The starting design is a 77-residue minibinder that lays its first strand along a strand of a bacterial OsmC-like protein and rests its first and fourth helices against the target's helical surface. All structures and binding outcomes here come from computed models of the complex, and none is measured.

Target sequence: MNVEGGTGVRRVHIRQFEILHDNPAHLAGNDLGPSAQEHQLGVLTSCITHIFLIQAAARQVTLDSLEVSVKGTTDLRAGRPGFESVPRYPHNISYTVHIKSPATFDEIKDLRDAVEAVCPIYNLLKDDQEIEGKIVRGRYKTE

Starting binder: GRQHEVSARVNAKDPNAVLERLLEANPEQFAALIRRYGGIDSGMSDKALVRAYFNSKDPKERKTLVAAVTEFLRRYQ

A model of the two together, with the target as the first chain:
Amino acid sequence: MNVEGGTGVRRVHIRQFEILHDNPAHLAGNDLGPSAQEHQLGVLTSCITHIFLIQAAARQVTLDSLEVSVKGTTDLRAGRPGFESVPRYPHNISYTVHIKSPATFDEIKDLRDAVEAVCPIYNLLKDDQEIEGKIVRGRYKTE
Amino acid sequence: GRQHEVSARVNAKDPNAVLERLLEANPEQFAALIRRYGGIDSGMSDKALVRAYFNSKDPKERKTLVAAVTEFLRRYQ
Repeated sequence: MNVEGGTGVRRVHIRQFEILHDNPAHLAGNDLGPSAQEHQLGVLTSCITHIFLIQAAARQVTLDSLEVSVKGTTDLRAGRPGFESVPRYPHNISYTVHIKSPATFDEIKDLRDAVEAVCPIYNLLKDDQEIEGKIVRGRYKTE
Repeated sequence: GRQHEVSARVNAKDPNAVLERLLEANPEQFAALIRRYGGIDSGMSDKALVRAYFNSKDPKERKTLVAAVTEFLRRYQ
């Protein structure tokens, strides 16, 4: 299959890395990679996991296992008449951590509170952000 | 609406390896934070100071390390 022309696939460049974004068929995609909204939930999952490991090590809290899952809802009806209160973005976001640890519940709760205080993606999604947009028009060439 | 679920599993056999790599990649920044939050500076290099605190089981030194790690994550993550 040639994924090059007319597919809507997006190759996102982050330094030397490339991440493939696509969509399912009902959004004119070929399901060749997660959607942008799925990637958003994925980076939250990754950030929570990473900060859990760092904070647990610093606090000498033993983790025998750690699994983090994130849920979120999208609704394409947002903006239609009768659906004015439905958000146009992923909402009802929740996360669950499954921890096997000899630590007490209070130690695990303190660990979670520390994670939420400093996890960048958690706080990015919870707090307001200003986003500045800019358009740079390409130069026309008459060669 | 469509429900999405995304997960990551980590068998965290040694979370200390993650912390150790973070500290080793940023020795000057962590040494400064350790000194600020009450570390003892006996003329140790930045790398030696950070390693000493990483290995410490002294409760006061662990509290200092926790504060330094927390502040680093607030500033630089």

Binder residues Arg2, His4, Val6, Ala8 and Val10 form backbone hydrogen bonds along the target stretch from Thr74 to Leu66. The binder's Leu19, Leu22, Val69 and Leu73 cover a hydrophobic patch that includes target Ile51, Ile54, Ala57, Ala58 and Val118. Each mutant carries substitutions in the binder and is compared with the template, the best design so far.

## Mutant 1

What happens when Arg9 changes to Asp in the strand and Leu73 to Met in the fourth helix?

Prediction: A loss, so the template stays. Asp9 still touches target Glu67, but the salt bridge is gone and like charges now meet. Met73 keeps leucine's contacts with target Ile51, Ile54 and Val118. The charge reversal is the likelier cause, though it is not tested alone.

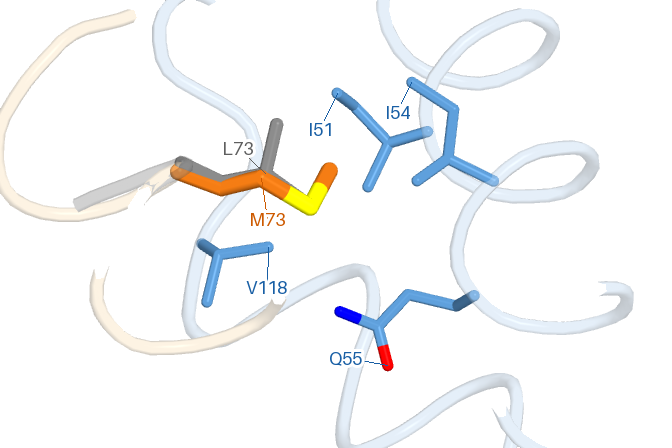
Leu73 to Met beside target Ile51, Ile54, Gln55 and Val118, with the old side chain gray, the new one orange and target residues blue. Each close-up shows one of several predicted models, with close polar atoms joined by dashes; the discussion ignores those that don't recur across predictions.

## Mutant 2

How does the strand respond to changing Glu5 to His and Val6 to Ala?

Prediction: Little changes, and neither is kept. Position 5 trades contact with target Lys71 for a hydrogen bond to target Thr73. Ala6 loses valine's packing against target Leu41 and Gly42, and its backbone partner moves from target Val70 to Gly72, suggesting that the strand slips into another register.

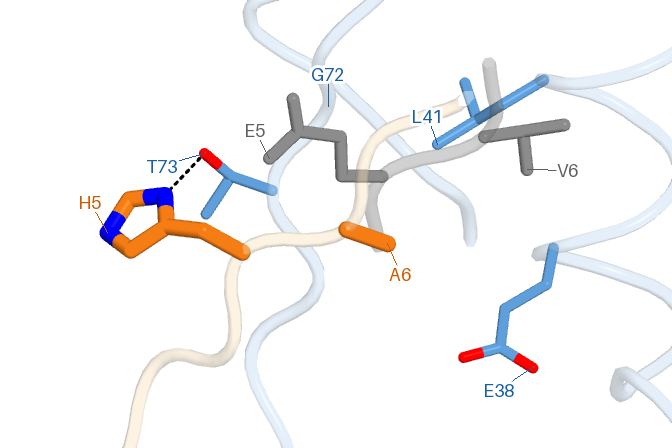
Val6 to Ala and Glu5 to His near target Glu38, Leu41, Gly72 and Thr73, with the old binder laid onto the new pose.

## Mutant 3

What follows from His4 to Asn in the strand and Asn16 to Val in the first helix?

Prediction: The mutant is about level with the template, which stays. Asn4 retains the backbone bond to target Gly72 but gives up histidine's contacts with target Glu38 and Thr74. Position 16 only grazes target Ala57 either way. New packing elsewhere along the strand may compensate.

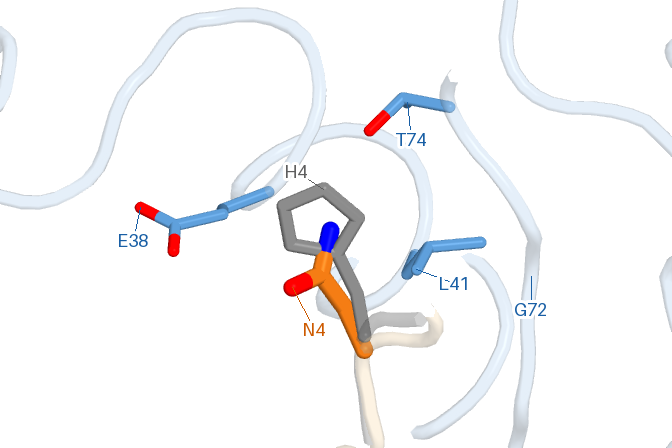
His4 to Asn with target Glu38, Leu41, Gly72 and Thr74.

## Mutant 4

What comes of Arg2 to Lys in the strand and Pro15 to Ile in the first helix?

Prediction: This pair brings a loss and is dropped. Lys2 preserves the backbone bond to target Thr74. Ile15 reaches beyond target Ala57 to Leu53 and Leu63, while binder Val10 loses contact with target Thr49. The bulkier side chain may nudge the neighbouring strand.

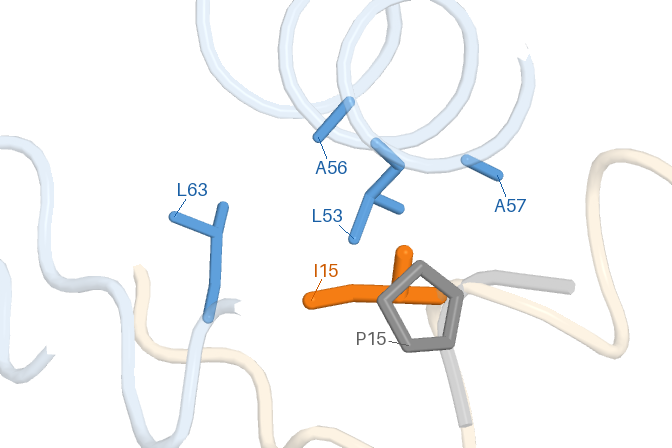
Pro15 to Ile among target Leu53, Ala56, Ala57 and Leu63.

## Mutant 5

How does the design fare with Gln3 to Leu and Glu5 to Gly, both in the strand?

Prediction: There is no clear change, and the template stands. Leu3 replaces a hydrogen bond to target Thr73 with packing, while Gly5 has no side chain to reach target Lys71. Neither original side chain appears essential.

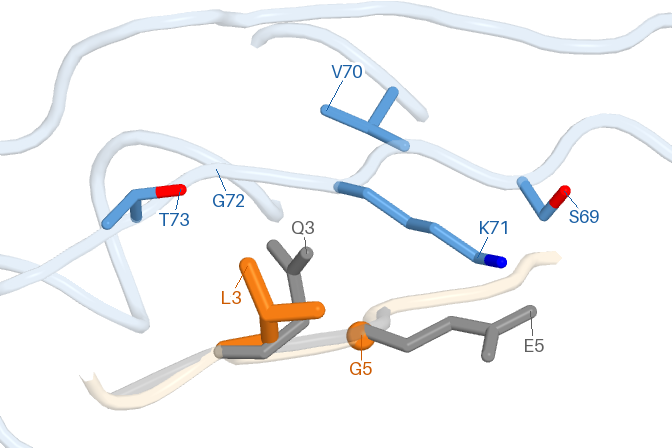
Gln3 to Leu and Glu5 to Gly opposite target Ser69 through Thr73.

## Mutant 6

In the fourth helix, what is the effect of Val69 to Trp and Thr70 to His?

Prediction: A large loss, and both are discarded. In the template, Val69 sits against target Ala58 and Thr70 hydrogen-bonds to target Gln55. The mutant cannot be placed reliably on the target, so its contacts are unknown. The rings may be too bulky for this closely fitted face.

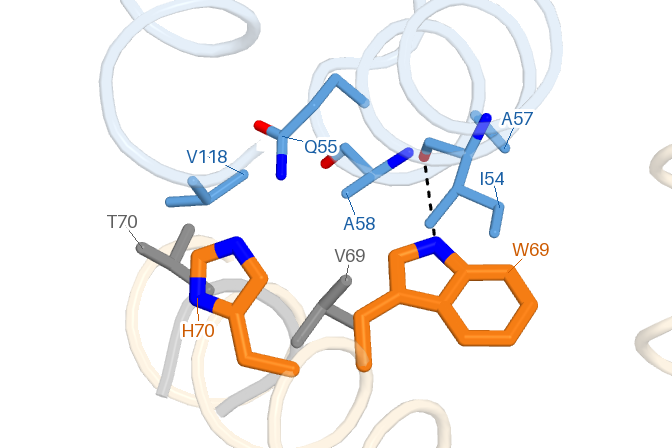
Val69 to Trp and Thr70 to His with target Ile54, Gln55, Ala57, Ala58 and Val118.

## Mutant 7

What if His4 to Phe accompanies Pro15 to Ile?

Prediction: The result is a loss, leaving the template unchanged. Phe4 spreads onto target Gln37 and Leu41 but cannot make histidine's hydrogen bond to target Thr74. Ile15 again reaches target Leu53 and Leu63, and binder Val10 again leaves target Thr49. The repeat casts suspicion on Ile15 without isolating it.

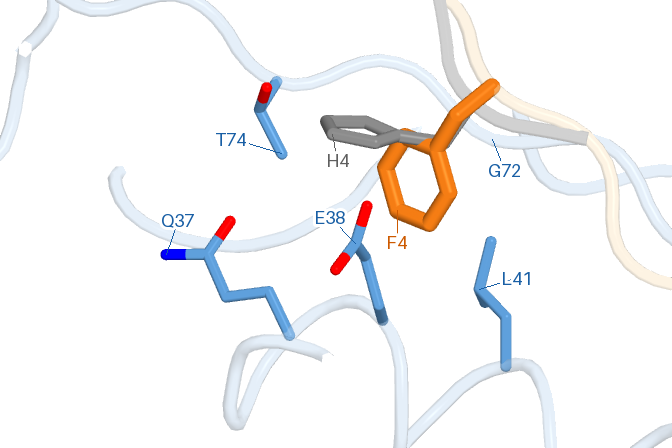
His4 to Phe against target Gln37, Glu38, Leu41, Gly72 and Thr74.

## Mutant 8

What do Val50 to Ala in the third helix and Val66 to Ala in the fourth do?

Prediction: They bring a gain, and this mutant becomes the template. Position 50 has no lasting target contact in either form, and Ala66 largely withdraws from target Ala58 and Arg59. Binder Leu73 picks up target Gln55, while binder Arg62 loses its bond to target Ala58. These contacts do not readily explain the gain.

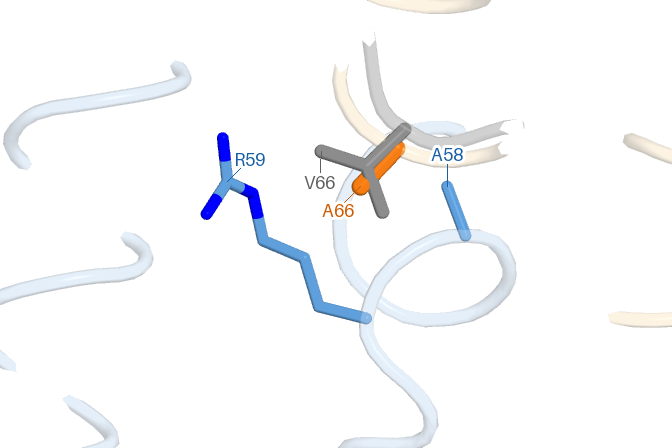
Val66 to Ala beside target Ala58 and Arg59.

## Mutant 9

How do Pro15 to Ala and Thr70 to Asp, in the first and fourth helices, affect the design?

Prediction: A gain, and both are carried forward. Asp70 keeps the hydrogen bond to target Gln55 and adds a salt bridge with target Arg59. Ala15 stays on target Leu53 but leaves Ala57, and binder Arg2 now engages target His26. The new charge pair is a plausible cause, although Ala15 may contribute.

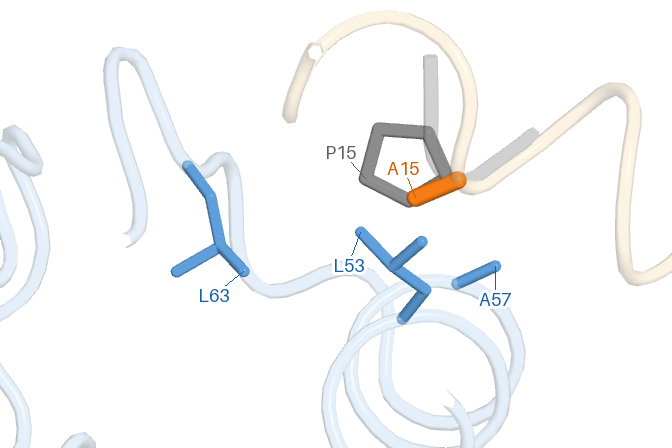
Pro15 to Ala near target Leu53, Ala57 and Leu63.

## Mutant 10

Where do Ser7 to Ile in the strand and Arg62 to Tyr in the fourth helix lead?

Prediction: To roughly a tie, so the template remains. Position 7 shifts from target Ser69 to Glu67. Tyr62 still touches target Gln60 but lacks arginine's hydrogen bonds to the backbone of target Ala57 and Ala58. New contacts from binder Glu5 and Val6 may offset this.

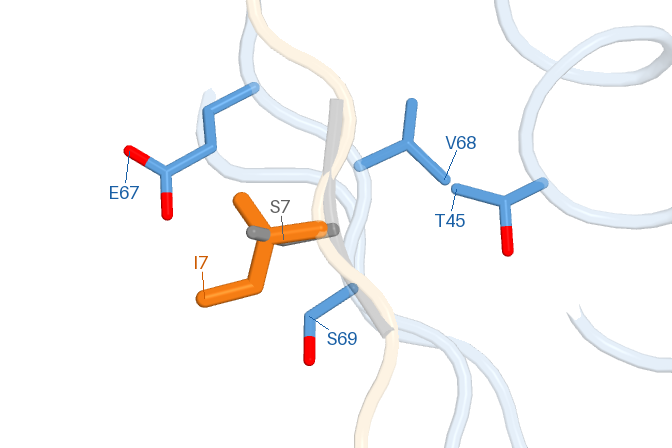
Ser7 to Ile with target Thr45, Glu67, Val68 and Ser69.

## Mutant 11

What about Ser7 to Thr, together with Leu19 to Tyr in the first helix?

Prediction: The loss is large, and neither is retained. Thr7 hydrogen-bonds to target Ser69 and touches Glu67, while Tyr19 occupies leucine's place against target Ala57 and Ala58. Binder Ala12, however, loses target Leu63 and Ser65. Since a branched residue at position 7 is tolerated in mutant 10, the bulky tyrosine is the stronger suspect.

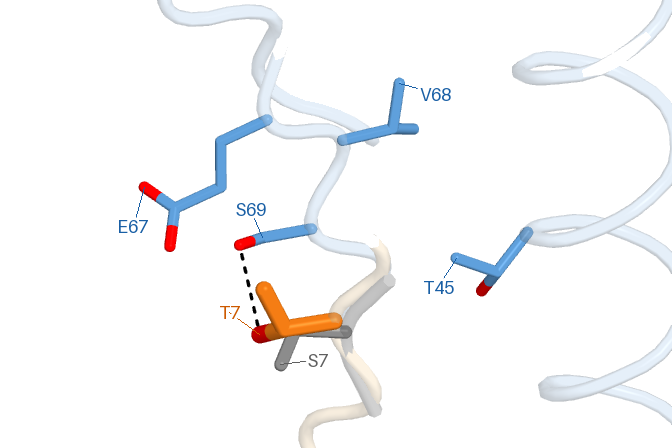
Ser7 to Thr with target Thr45, Glu67, Val68 and Ser69.

## Mutant 12

How do the helices take Leu22 to Ala and Arg62 to Lys?

Prediction: With a loss, so the template is kept. Ala22 no longer reaches target Ile54, and Lys62 touches target Gln60 without arginine's backbone bonds. The salt bridge from binder Asp70 to target Arg59 also disappears. Mutant 10 manages without those backbone bonds, which points toward the missing leucine.

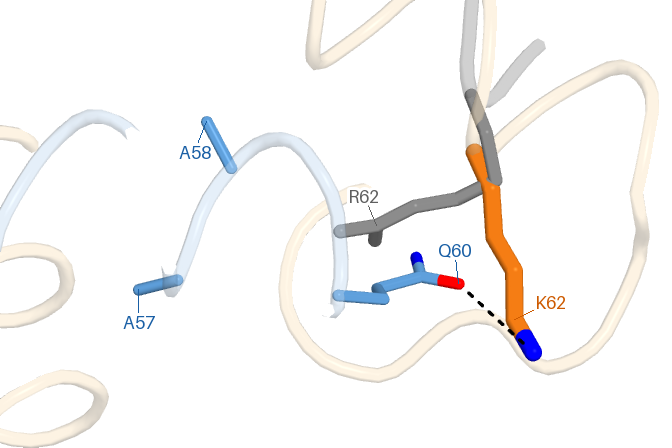
Arg62 to Lys near target Ala57, Ala58 and Gln60.

## Mutant 13

What results from Asn16 to Pro in the first helix and Ser56 to Gln in a loop?

Prediction: A gain makes this the new template. Before and after, position 16 only brushes target Ala57, and position 56 target Gln60. Binder Val6 regains target Leu41, but the contacts explain little. Proline might steady the early part of the helix by restricting its backbone.

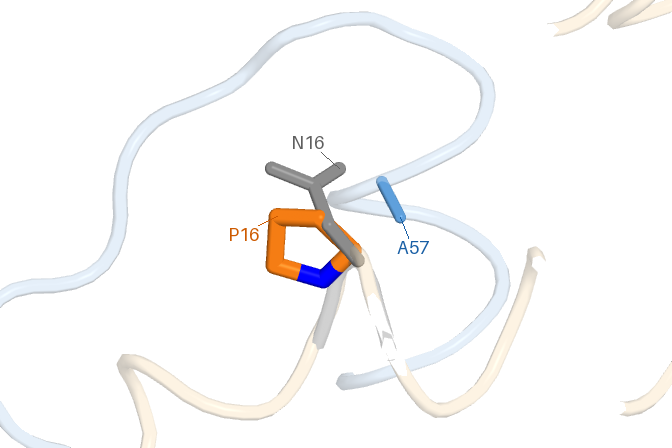
Asn16 to Pro beside target Ala57.

## Mutant 14

At the start of the strand, what happens with Arg2 to Val and Gln3 to Glu?

Prediction: Essentially nothing changes, and the pair is left out. Val2 loses arginine's hydrogen bond and packing with target His26 but keeps the backbone bond to target Thr74. Glu3 gives up the bond to target Thr73. Backbone pairing seems to matter more here than side-chain identity.

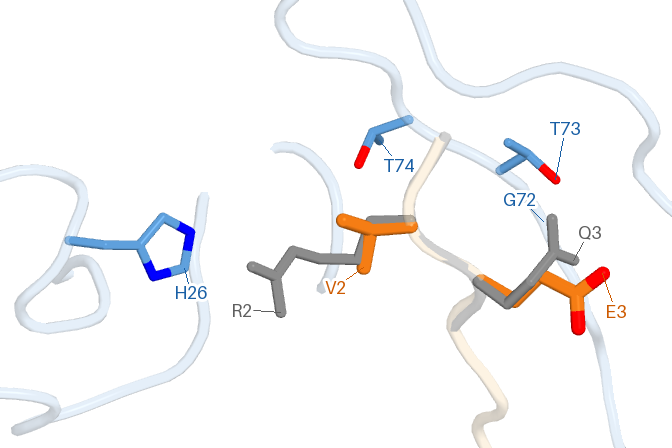
Arg2 to Val and Gln3 to Glu with target His26, Gly72, Thr73 and Thr74.

## Mutant 15

What is the outcome of Leu22 to Met and Leu73 to Ala, both facing the hydrophobic patch?

Prediction: A large loss rules the pair out. Met22 still meets target Ile54, but Ala73 keeps only target Val118, losing Ile51 and Ile54. Uncovering those nonpolar side chains probably accounts for much of the effect, though Met22 may share the blame.

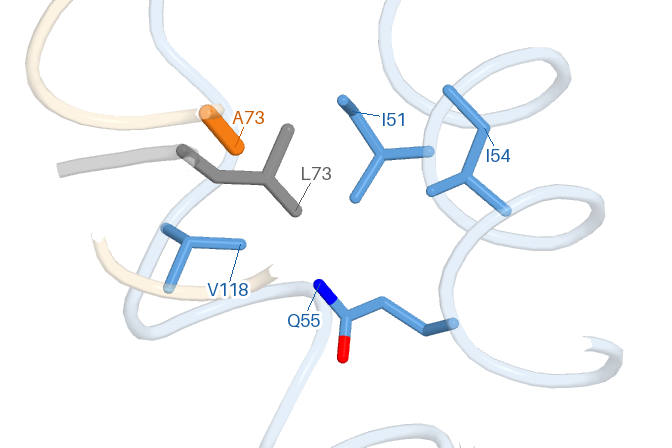
Leu73 to Ala facing target Ile51, Ile54, Gln55 and Val118.

## Mutant 16

How does a mutant with Arg2 to Ile and Ala66 to Ile compare?

Prediction: It comes out about even, and the template holds. Ile2 loses target His26 while keeping the backbone bond to target Thr74. Ile66 touches target Ala58 as well as Arg59. A larger residue apparently fits at position 66, so relief of crowding is a doubtful explanation for mutant 8.

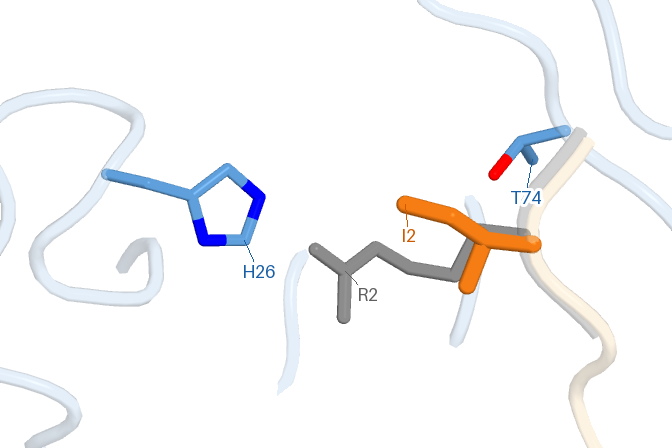
Arg2 to Ile beside target His26 and Thr74.

## The resulting design

The best design overall is mutant 13, with a confidently modelled interface and a large predicted gain over the start. It carries Pro15 to Ala, Asn16 to Pro, Val50 to Ala, Ser56 to Gln, Val66 to Ala and Thr70 to Asp.

Final binder: GRQHEVSARVNAKDAPAVLERLLEANPEQFAALIRRYGGIDSGMSDKALARAYFNQKDPKERKTLAAAVDEFLRRYQ

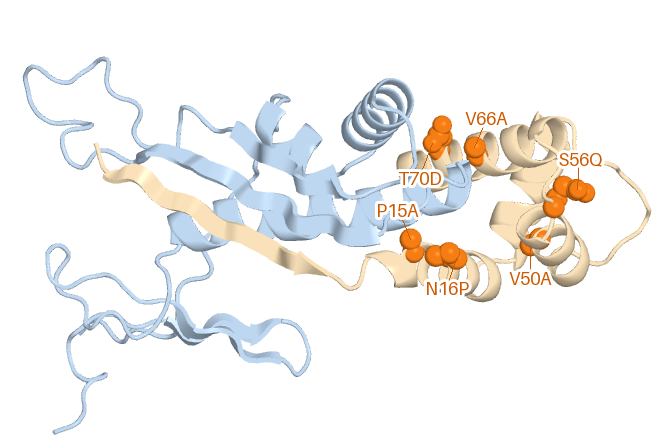
The whole final complex, with the target pale blue, the binder pale orange and the side chains that differ from the start as orange spheres.

## What this target wants

The predictions favor a binder strand that pairs through its backbone with the target's strand, together with helices that cover the patch around target Ile54. Because substitutions come in pairs, preferences at single positions are inferences.

On the binder's helices, the favored residues are leucines at 19, 22 and 73, a compact valine at 69, a small residue at 15, and aspartate at 70 to meet target Gln55 and Arg59. On its strand, positions 2, 3 and 5 accept varied side chains, while arginine at 9 complements target Glu67. The predictions argue against an acidic residue at binder position 9, isoleucine at 15, aromatic rings at 19, 69 or 70, and trimming Leu22 or Leu73 to alanine.